# Tuning a nanobody against a DUF2917 domain protein

The target, a DUF2917 domain-containing protein from Burkholderiales: MTSNQPFELPPGQALRLPTRPQALLQVLRGRVWLTCAGDLDDHFLSAGQQWPLGAAGVVIEADGPTPVQLRVAAQTGGRAEPVVPAAALSR

The starting binder, a 121-residue nanobody: QVQLVESGGGLVQPGGSLRLSCAASGITSIPRTMGWYRQAPGKQRELVARSILLLPPVYADSVKGRFTISRDNDKSTVYLQMNSLKPEDTAVYYCNIRWRDPGGEGRQESWGQGTQVTVSS

A model of the two together, with the target as the first chain:
Amino acid sequence: MTSNQPFELPPGQALRLPTRPQALLQVLRGRVWLTCAGDLDDHFLSAGQQWPLGAAGVVIEADGPTPVQLRVAAQTGGRAEPVVPAAALSR
Amino acid sequence: QVQLVESGGGLVQPGGSLRLSCAASGITSIPRTMGWYRQAPGKQRELVARSILLLPPVYADSVKGRFTISRDNDKSTVYLQMNSLKPEDTAVYYCNIRWRDPGGEGRQESWGQGTQVTVSS
Repeated sequence: MTSNQPFELPPGQALRLPTRPQALLQVLRGRVWLTCAGDLDDHFLSAGQQWPLGAAGVVIEADGPTPVQLRVAAQTGGRAEPVVPAAALSR
Repeated sequence: QVQLVESGGGLVQPGGSLRLSCAASGITSIPRTMGWYRQAPGKQRELVARSILLLPPVYADSVKGRFTISRDNDKSTVYLQMNSLKPEDTAVYYCNIRWRDPGGEGRQESWGQGTQVTVSS
């Protein structure tokens, strides 16, 4: 599942993504409600944002009435850098 | 209409234990998140513990090792076992759930009315 194939997550379905070294969750369309293991806050990711899967697993759902389109991509050529809202990085 | 009923609060001496319960009714799905927050007079409400469906529970550093959260999804109930209580734990404890109706607008959130916990000699 690191083949860079996009997939959809319908509203109302929760998906657990385990820790994957050097992998990124990419949001291609829509908005994602993300809960990271060990975090006290929820995170919301919009299209074009990413979340590194190397530190901890996450549970995700669509945030809203429409499906989200996502991809789990392997980092190319080096370590992935977090692409998250500044508040989420303050942990 | 979603309703949350907290119970189990009270007065206890330092070092004692209490078990809080929060029963949710009027929900249509298993809540993604059920948790406990607390607020002492003059302070901001803070997260104490959170039970997250499919993930390990989360605890504030100040209660780690002393408090244990658990849930019973069949009863839509979340529990907080509080051991080794300290005067600093004195607060109103609030139940919180975050959930989503299938086909709904998105994440929903509800709060209980609170239960007082007082730790004093």

The site combines target strands bearing Arg16, Trp33, Thr35, Phe44, Val59 and Glu61 with loops bearing Pro11, Ala14, Leu40, Asp42 and Asp63, so it mixes hydrophobic patches with acidic groups. The nanobody meets it mainly through its three binding loops, with arginines from CDR1, CDR2 and CDR3 and a run of aliphatic side chains from CDR2. Numbering is sequential along each chain and follows no antibody scheme.

All structures and binding effects here are computed predictions, not experimental findings. Every mutation is in the binder, and each mutant is built on and compared with the baseline, the best design so far.

## Mutant 1

For Pro102 to Gly with Glu105 to Asp, the model expects binding to hold. Position 102, in CDR3, has no stable contact in either form, and the acid at 105 merely shifts from grazing target Gly64 to grazing Asp63. The starting design remains the baseline.

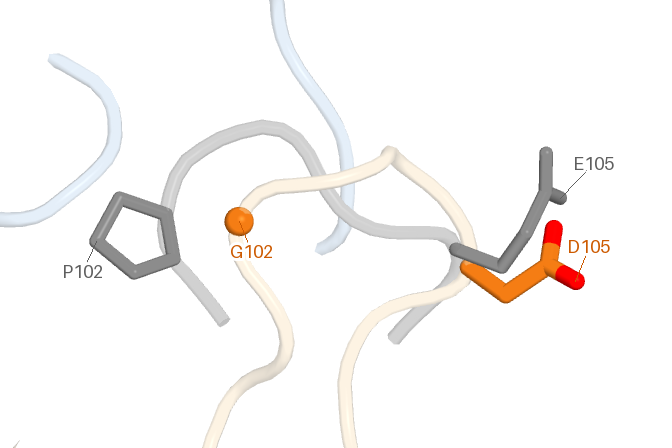
Pro102 to Gly and Glu105 to Asp, with old side chains gray and new ones orange; target residues, blue in close-ups, are too distant to appear here. The close-ups each come from a single predicted structure, whose polar contacts are dashed; some don't hold up in repeat predictions, and the text doesn't count them.

## Mutant 2

What Arg50 to Ile and Leu54 to Asn do to predicted binding is weaken it, and neither is kept. In the baseline's CDR2, Arg50 lies against target Leu40, hydrogen-bonds to its backbone and forms a salt bridge with Asp42, while Leu54 covers target Ala14. The mutant cannot be placed reliably, and the two effects cannot be separated.

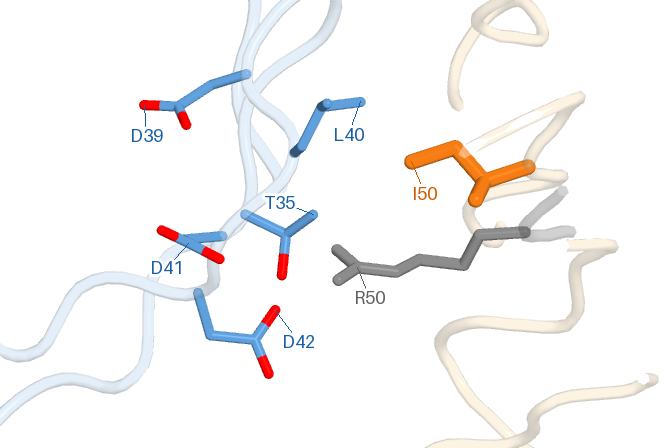
Arg50 to Ile, beside target Thr35, Leu40 and Asp42.

## Mutant 3

The prediction for Tyr59 to Phe with Gly106 to Asp is impaired binding, so the baseline stands. Binder Tyr59 has no lasting contact, and Gly106 only skims target Asp63 and Gly64. A new carboxylate might repel Asp63, or CDR3 might need glycine's flexibility, but the mutant's modelled position is too uncertain to tell.

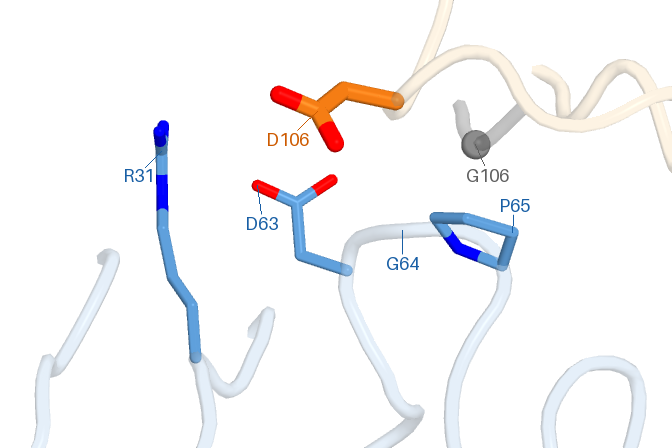
Gly106 to Asp, near target Arg31, Asp63, Gly64 and Pro65.

## Mutant 4

Against the baseline, Arg50 to Ser with Tyr59 to Ile is predicted to bind better. Ser50 still touches target Leu40 but gives up the backbone hydrogen bond and the salt bridge to Asp42. Binder Ile52 now reaches Leu40 too, while position 59 stays off the interface.

That salt bridge is evidently dispensable. A small residue may let CDR2 settle around the target's leucine, although neither mutation is tested alone. Both are carried forward.

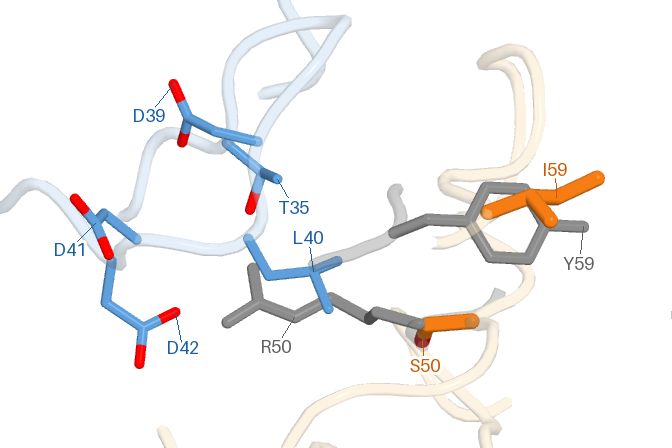
Arg50 to Ser and Tyr59 to Ile, with target Thr35, Leu40 and Asp42.

## Mutant 5

For Arg32 to Phe with Leu55 to Ala, the model expects binding to fall sharply. Arg32, in CDR1, hydrogen-bonds to target Thr35 and the Trp33 backbone and pairs with Glu61. Leu55, in CDR2, nestles among target Arg16, Ala37, Val58 and Val59. No dependable complex emerges, but phenylalanine cannot supply those polar bonds and alanine would probably leave a gap. Both are discarded.

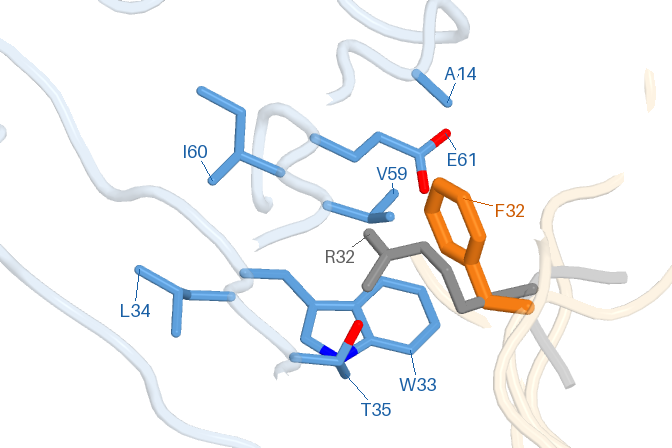
Arg32 to Phe, among target Trp33, Thr35, Val59 and Glu61.

## Mutant 6

Leu54 to Tyr and Val58 to Arg together weaken predicted binding greatly and are dropped. Binder Leu54 rests on target Ala14, Arg16 and Val59, and binder Val58 on the target loop from Gly38 to Leu40. A broad ring or a long, charged chain may fit these spots poorly, though there is no trustworthy mutant structure to check.

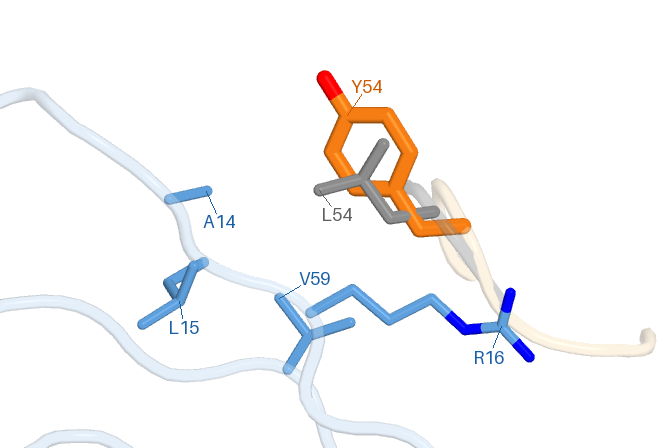
Leu54 to Tyr, beside target Ala14, Arg16 and Val59.

## Mutant 7

The prediction for Arg32 to Lys is improved binding. Lysine keeps the hydrogen bonds to target Thr35 and the Trp33 backbone, adds one to the Val59 backbone and now lies snugly against Thr35. It still touches target Glu61, but without the salt bridge.

As a lone mutation, it earns the credit. Its compact ammonium group plausibly fits this cluster of oxygen atoms better than arginine's wide guanidinium. Lys32 joins the baseline.

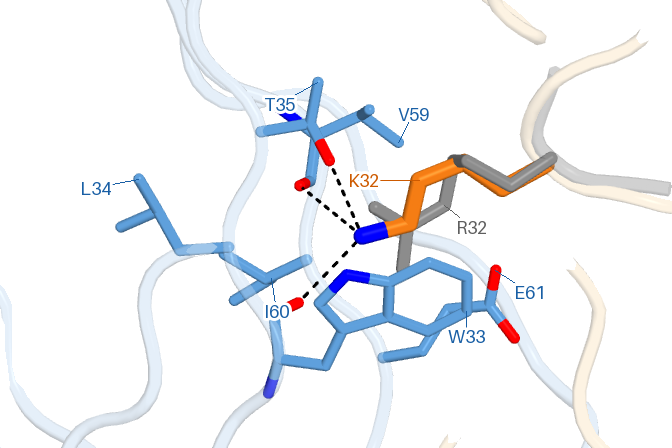
Arg32 to Lys, among target Trp33, Thr35, Val59 and Glu61.

## Mutant 8

Compared with the baseline, Arg107 to Met is predicted to bind worse. Arg107, in CDR3, lies across target Trp33 and Phe44, forms a salt bridge with Asp42 and bonds to Asp63 through its own backbone. Methionine preserves the aromatic contacts but loses the polar bonds, and binder Leu54 slips off target Val59. Hydrophobic contact alone seems insufficient here, and Arg107 stays.

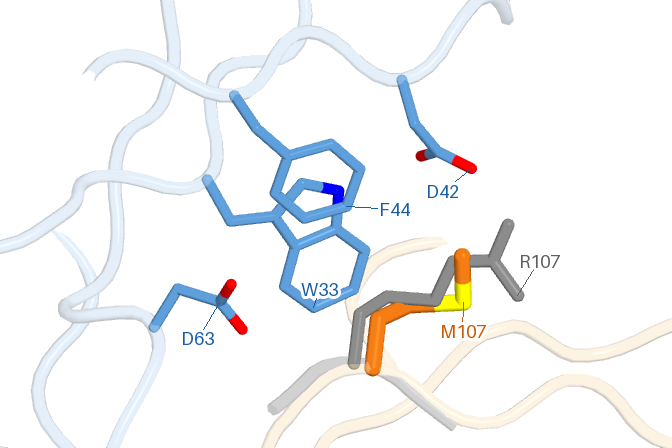
Arg107 to Met, with target Trp33, Asp42, Phe44 and Asp63.

## Mutant 9

For Leu55 to Trp with Arg100 to Tyr, binding is expected to fall steeply. Leu55 occupies the patch around target Ala37 and Val59. Arg100, in CDR3, touches target Pro11, Trp33 and Asp63 and hydrogen-bonds to the backbone of Ala62 and Gly64. Either rigid ring could crowd its site, but the model finds no convincing placement. The baseline is unchanged.

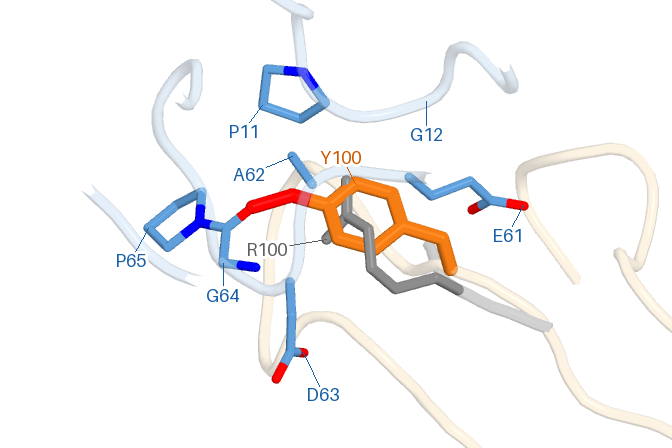
Arg100 to Tyr, near target Pro11 and the stretch from Glu61 to Pro65.

## Mutant 10

What Ile52 to Thr and Pro102 to Phe do to modelled binding is weaken it severely. In the baseline, Ile52 spans target Thr35 and Leu40, and Pro102 now meets target Gly12. Threonine offers less hydrophobic surface and phenylalanine needs more room. With the mutant's geometry unresolved, either could be responsible, and neither is kept.

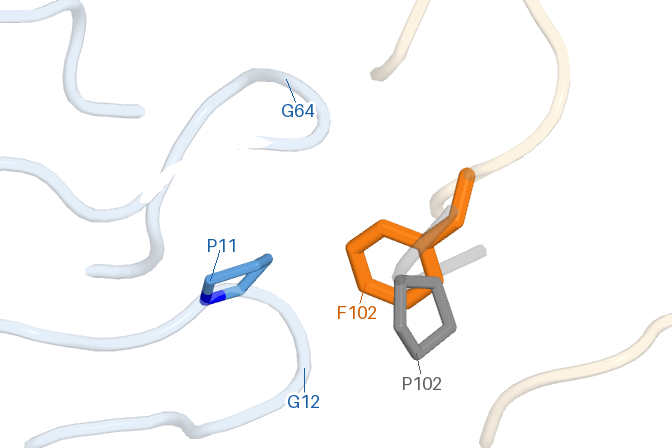
Pro102 to Phe, near target Pro11, Gly12 and Gly64.

## Mutant 11

The prediction for Pro102 to Arg is essentially unaltered binding. The contact with target Gly12 disappears and arginine finds no stable partner, which suggests that neither that contact nor proline's rigidity contributes much. The baseline keeps Pro102.

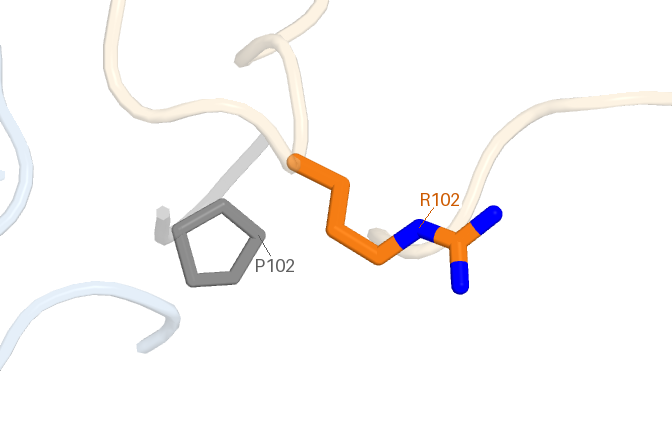
Pro102 to Arg, with no target residue near enough to draw.

## Mutant 12

Relative to the baseline, Val58 to Leu with Arg107 to Gly is predicted to bind far worse. Leu58 retains the contacts with target Gly38 and Leu40, whereas Gly107 loses the bonds to target Asp42 and Asp63 and hardly reaches Trp33 or Phe44.

The disturbance spreads: binder Ile52 leaves target Thr35, binder Arg98 leaves Trp33, and Lys32 trades its bond to target Val59 for a salt bridge with Glu61. New backbone hydrogen bonds from binder Gly104 and Gly106 do not compensate. Mutant 8 makes the missing arginine the likelier cause, but both mutations are dropped.

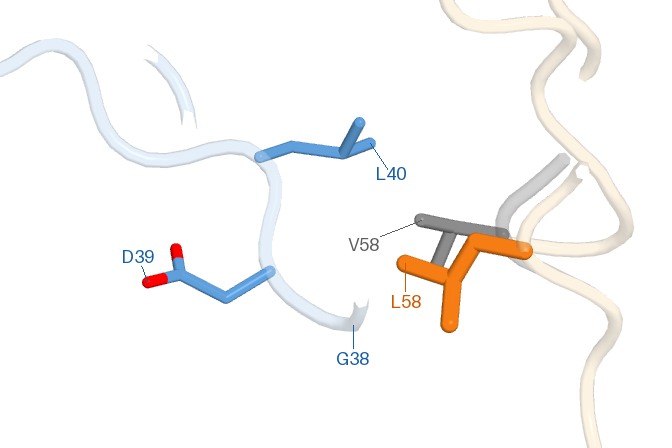
Binder Val58 to Leu, beside target Gly38, Asp39 and Leu40.

## Mutant 13

For Arg98 to Gly, the model expects a large fall in binding. This CDR3 arginine leans on target Trp33, hydrogen-bonds to the Leu40 backbone and pairs with Asp42; glycine leaves only a faint touch on Trp33. Binder Arg107 also loses target Phe44 and Asp63, while Arg100 loses target Pro11 and gains a salt bridge with Asp63. Arg98 appears both to grip the target and to organize its own loop, and it stays.

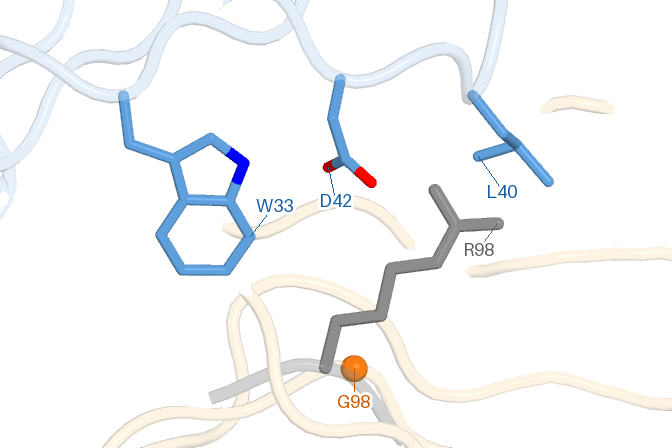
Arg98 to Gly, with target Trp33, Leu40 and Asp42.

## Mutant 14

Leu53 to Tyr and Gly104 to Asn leave predicted binding about as it is. Tyr53, in CDR2, makes firmer contact with target Ala14, and Asn104, like the glycine, only brushes target Gly64 and Pro65. Both positions seem peripheral, and neither mutation is adopted.

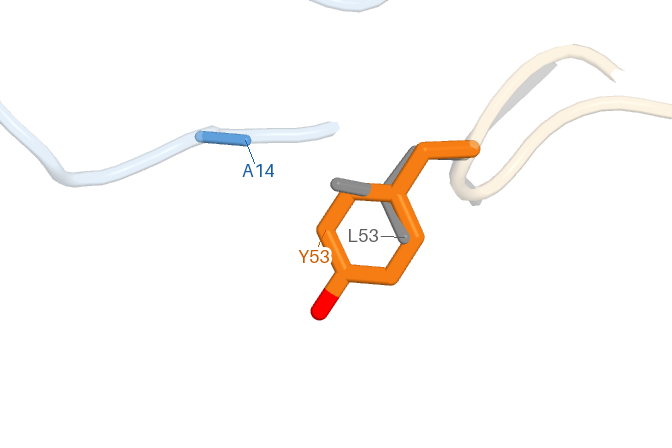
Leu53 to Tyr, beside target Ala14.

## Mutant 15

The computed result for Leu54 to Thr with Val58 to Met is badly impaired binding. Thr54 keeps its contact and backbone hydrogen bond with target Arg16 but loses Ala14 and Val59. Met58 holds target Gly38 and Leu40 and adds Asp39. Lost hydrophobic cover at 54 is a plausible cause, though extra bulk at 58 may also matter. The baseline stands.

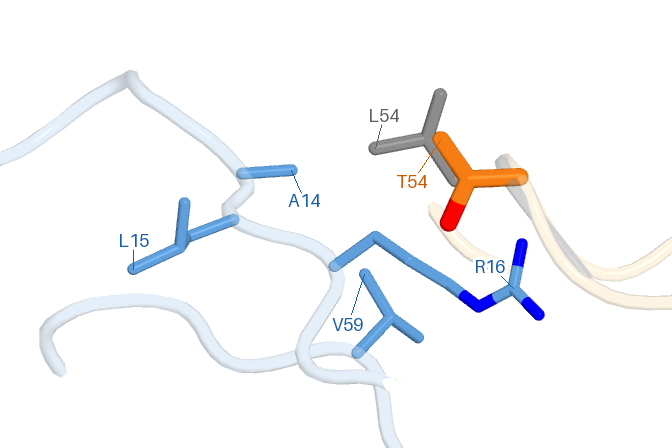
Leu54 to Thr, with target Ala14, Arg16 and Val59.

## Mutant 16

Against the baseline, Leu53 to Ala with Leu54 to His is predicted to bind much worse and is set aside. Its arrangement on the target is uncertain. Leu53 only grazes target Ala14 and Val59, whereas Leu54 sits firmly on them, so suspicion falls on the more polar histidine.

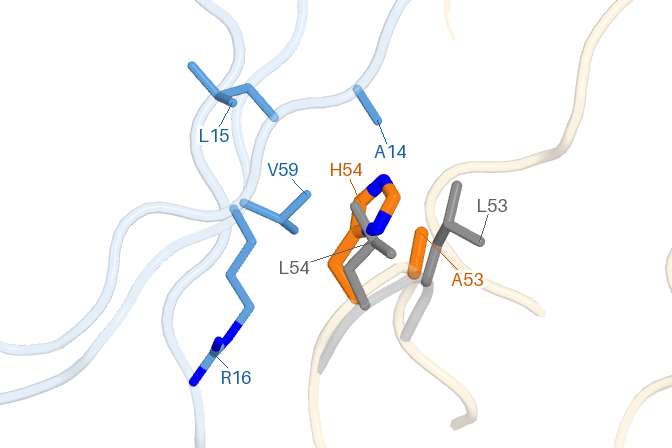
Leu53 to Ala and Leu54 to His, near target Ala14, Arg16 and Val59.

## Mutant 17

For Leu55 to Met with Gly106 to Ile, the model expects binding to drop sharply. Met55 keeps all of leucine's partners and adds target Thr35 and Cys36, while Ile106 just skims target Asp63. The contacts do not explain the loss. Mutant 3 also replaces Gly106, hinting that CDR3 needs backbone freedom there. Neither mutation is kept.

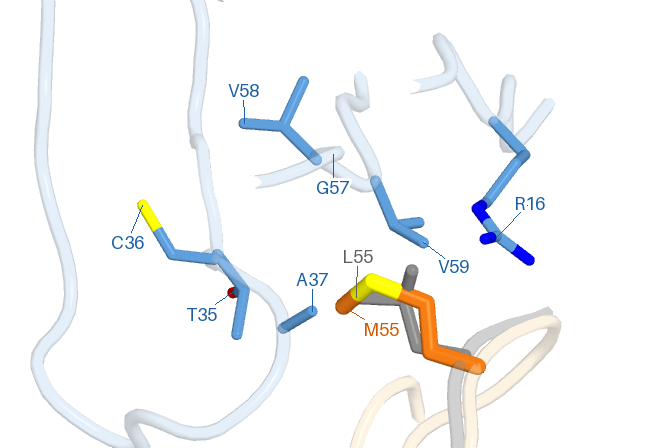
Leu55 to Met, among target Arg16, Thr35, Cys36, Ala37 and Val59.

## Mutant 18

What Arg100 to Ser and Pro102 to Val do to predicted binding is strengthen it greatly. Ser100 still touches target Trp33 and hydrogen-bonds to the Ala62 backbone, but releases Pro11, Asp63 and Gly64. Val102 takes over target Pro11, where proline met Gly12. Elsewhere, binder Leu54 loses target Val59 and binder Leu55 loses target Arg16.

A small polar residue and a compact hydrophobic one may share this surface better than a long arginine covers it, though the gain belongs to the pair. Both are carried forward.

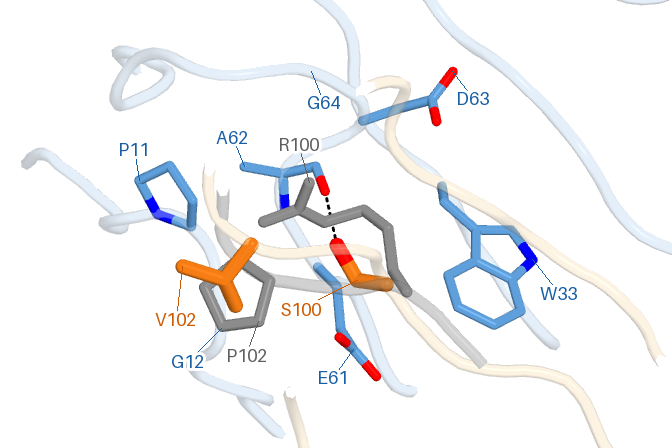
Arg100 to Ser and Pro102 to Val, with target Pro11, Gly12, Trp33 and Ala62.

## What this target wants from a binder

The best design is mutant 18, predicted to bind far better than the start. It carries Arg32 to Lys, Arg50 to Ser, Tyr59 to Ile, Arg100 to Ser and Pro102 to Val.

Its sequence: QVQLVESGGGLVQPGGSLRLSCAASGITSIPKTMGWYRQAPGKQRELVASSILLLPPVIADSVKGRFTISRDNDKSTVYLQMNSLKPEDTAVYYCNIRWSDVGGEGRQESWGQGTQVTVSS

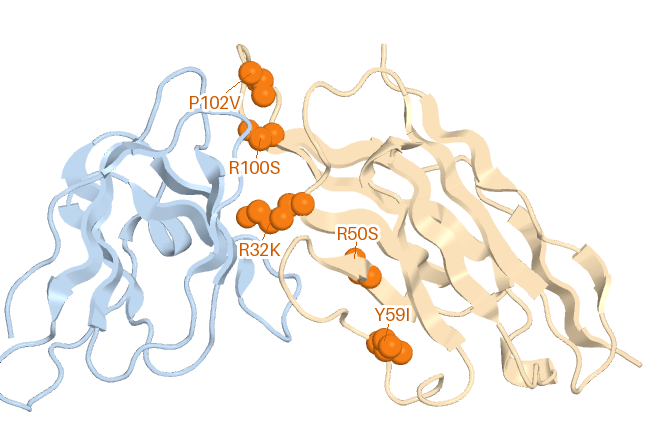
The final complex, with the target pale blue, the binder pale orange and side chains that differ from the start as orange spheres.

The predictions favor arginine at binder positions 98 and 107, where it both lies on target Trp33 and pairs with Asp42. At binder position 32 they favor lysine, hydrogen-bonded to target Thr35 and nearby backbone. Charge is not needed everywhere: serine serves well at binder positions 50 and 100, each introduced with a partner mutation, and Val102 covers target Pro11.

In CDR2, the predictions favor medium-sized aliphatic side chains. Binder Ile52 and Val58 join framework Leu47 around target Leu40, binder Leu54 covers target Ala14 and Arg16, and binder Leu55 meets target Ala37 and Val59.

The clearest thing to avoid is removing Arg98 or Arg107. Replacing binder Ile52, Leu54, Leu55, Val58 or Gly106 also accompanies weaker predicted binding every time, although that evidence comes only from paired mutations. Overall, the predictions favor side chains that fit their local surface, even at the cost of a salt bridge.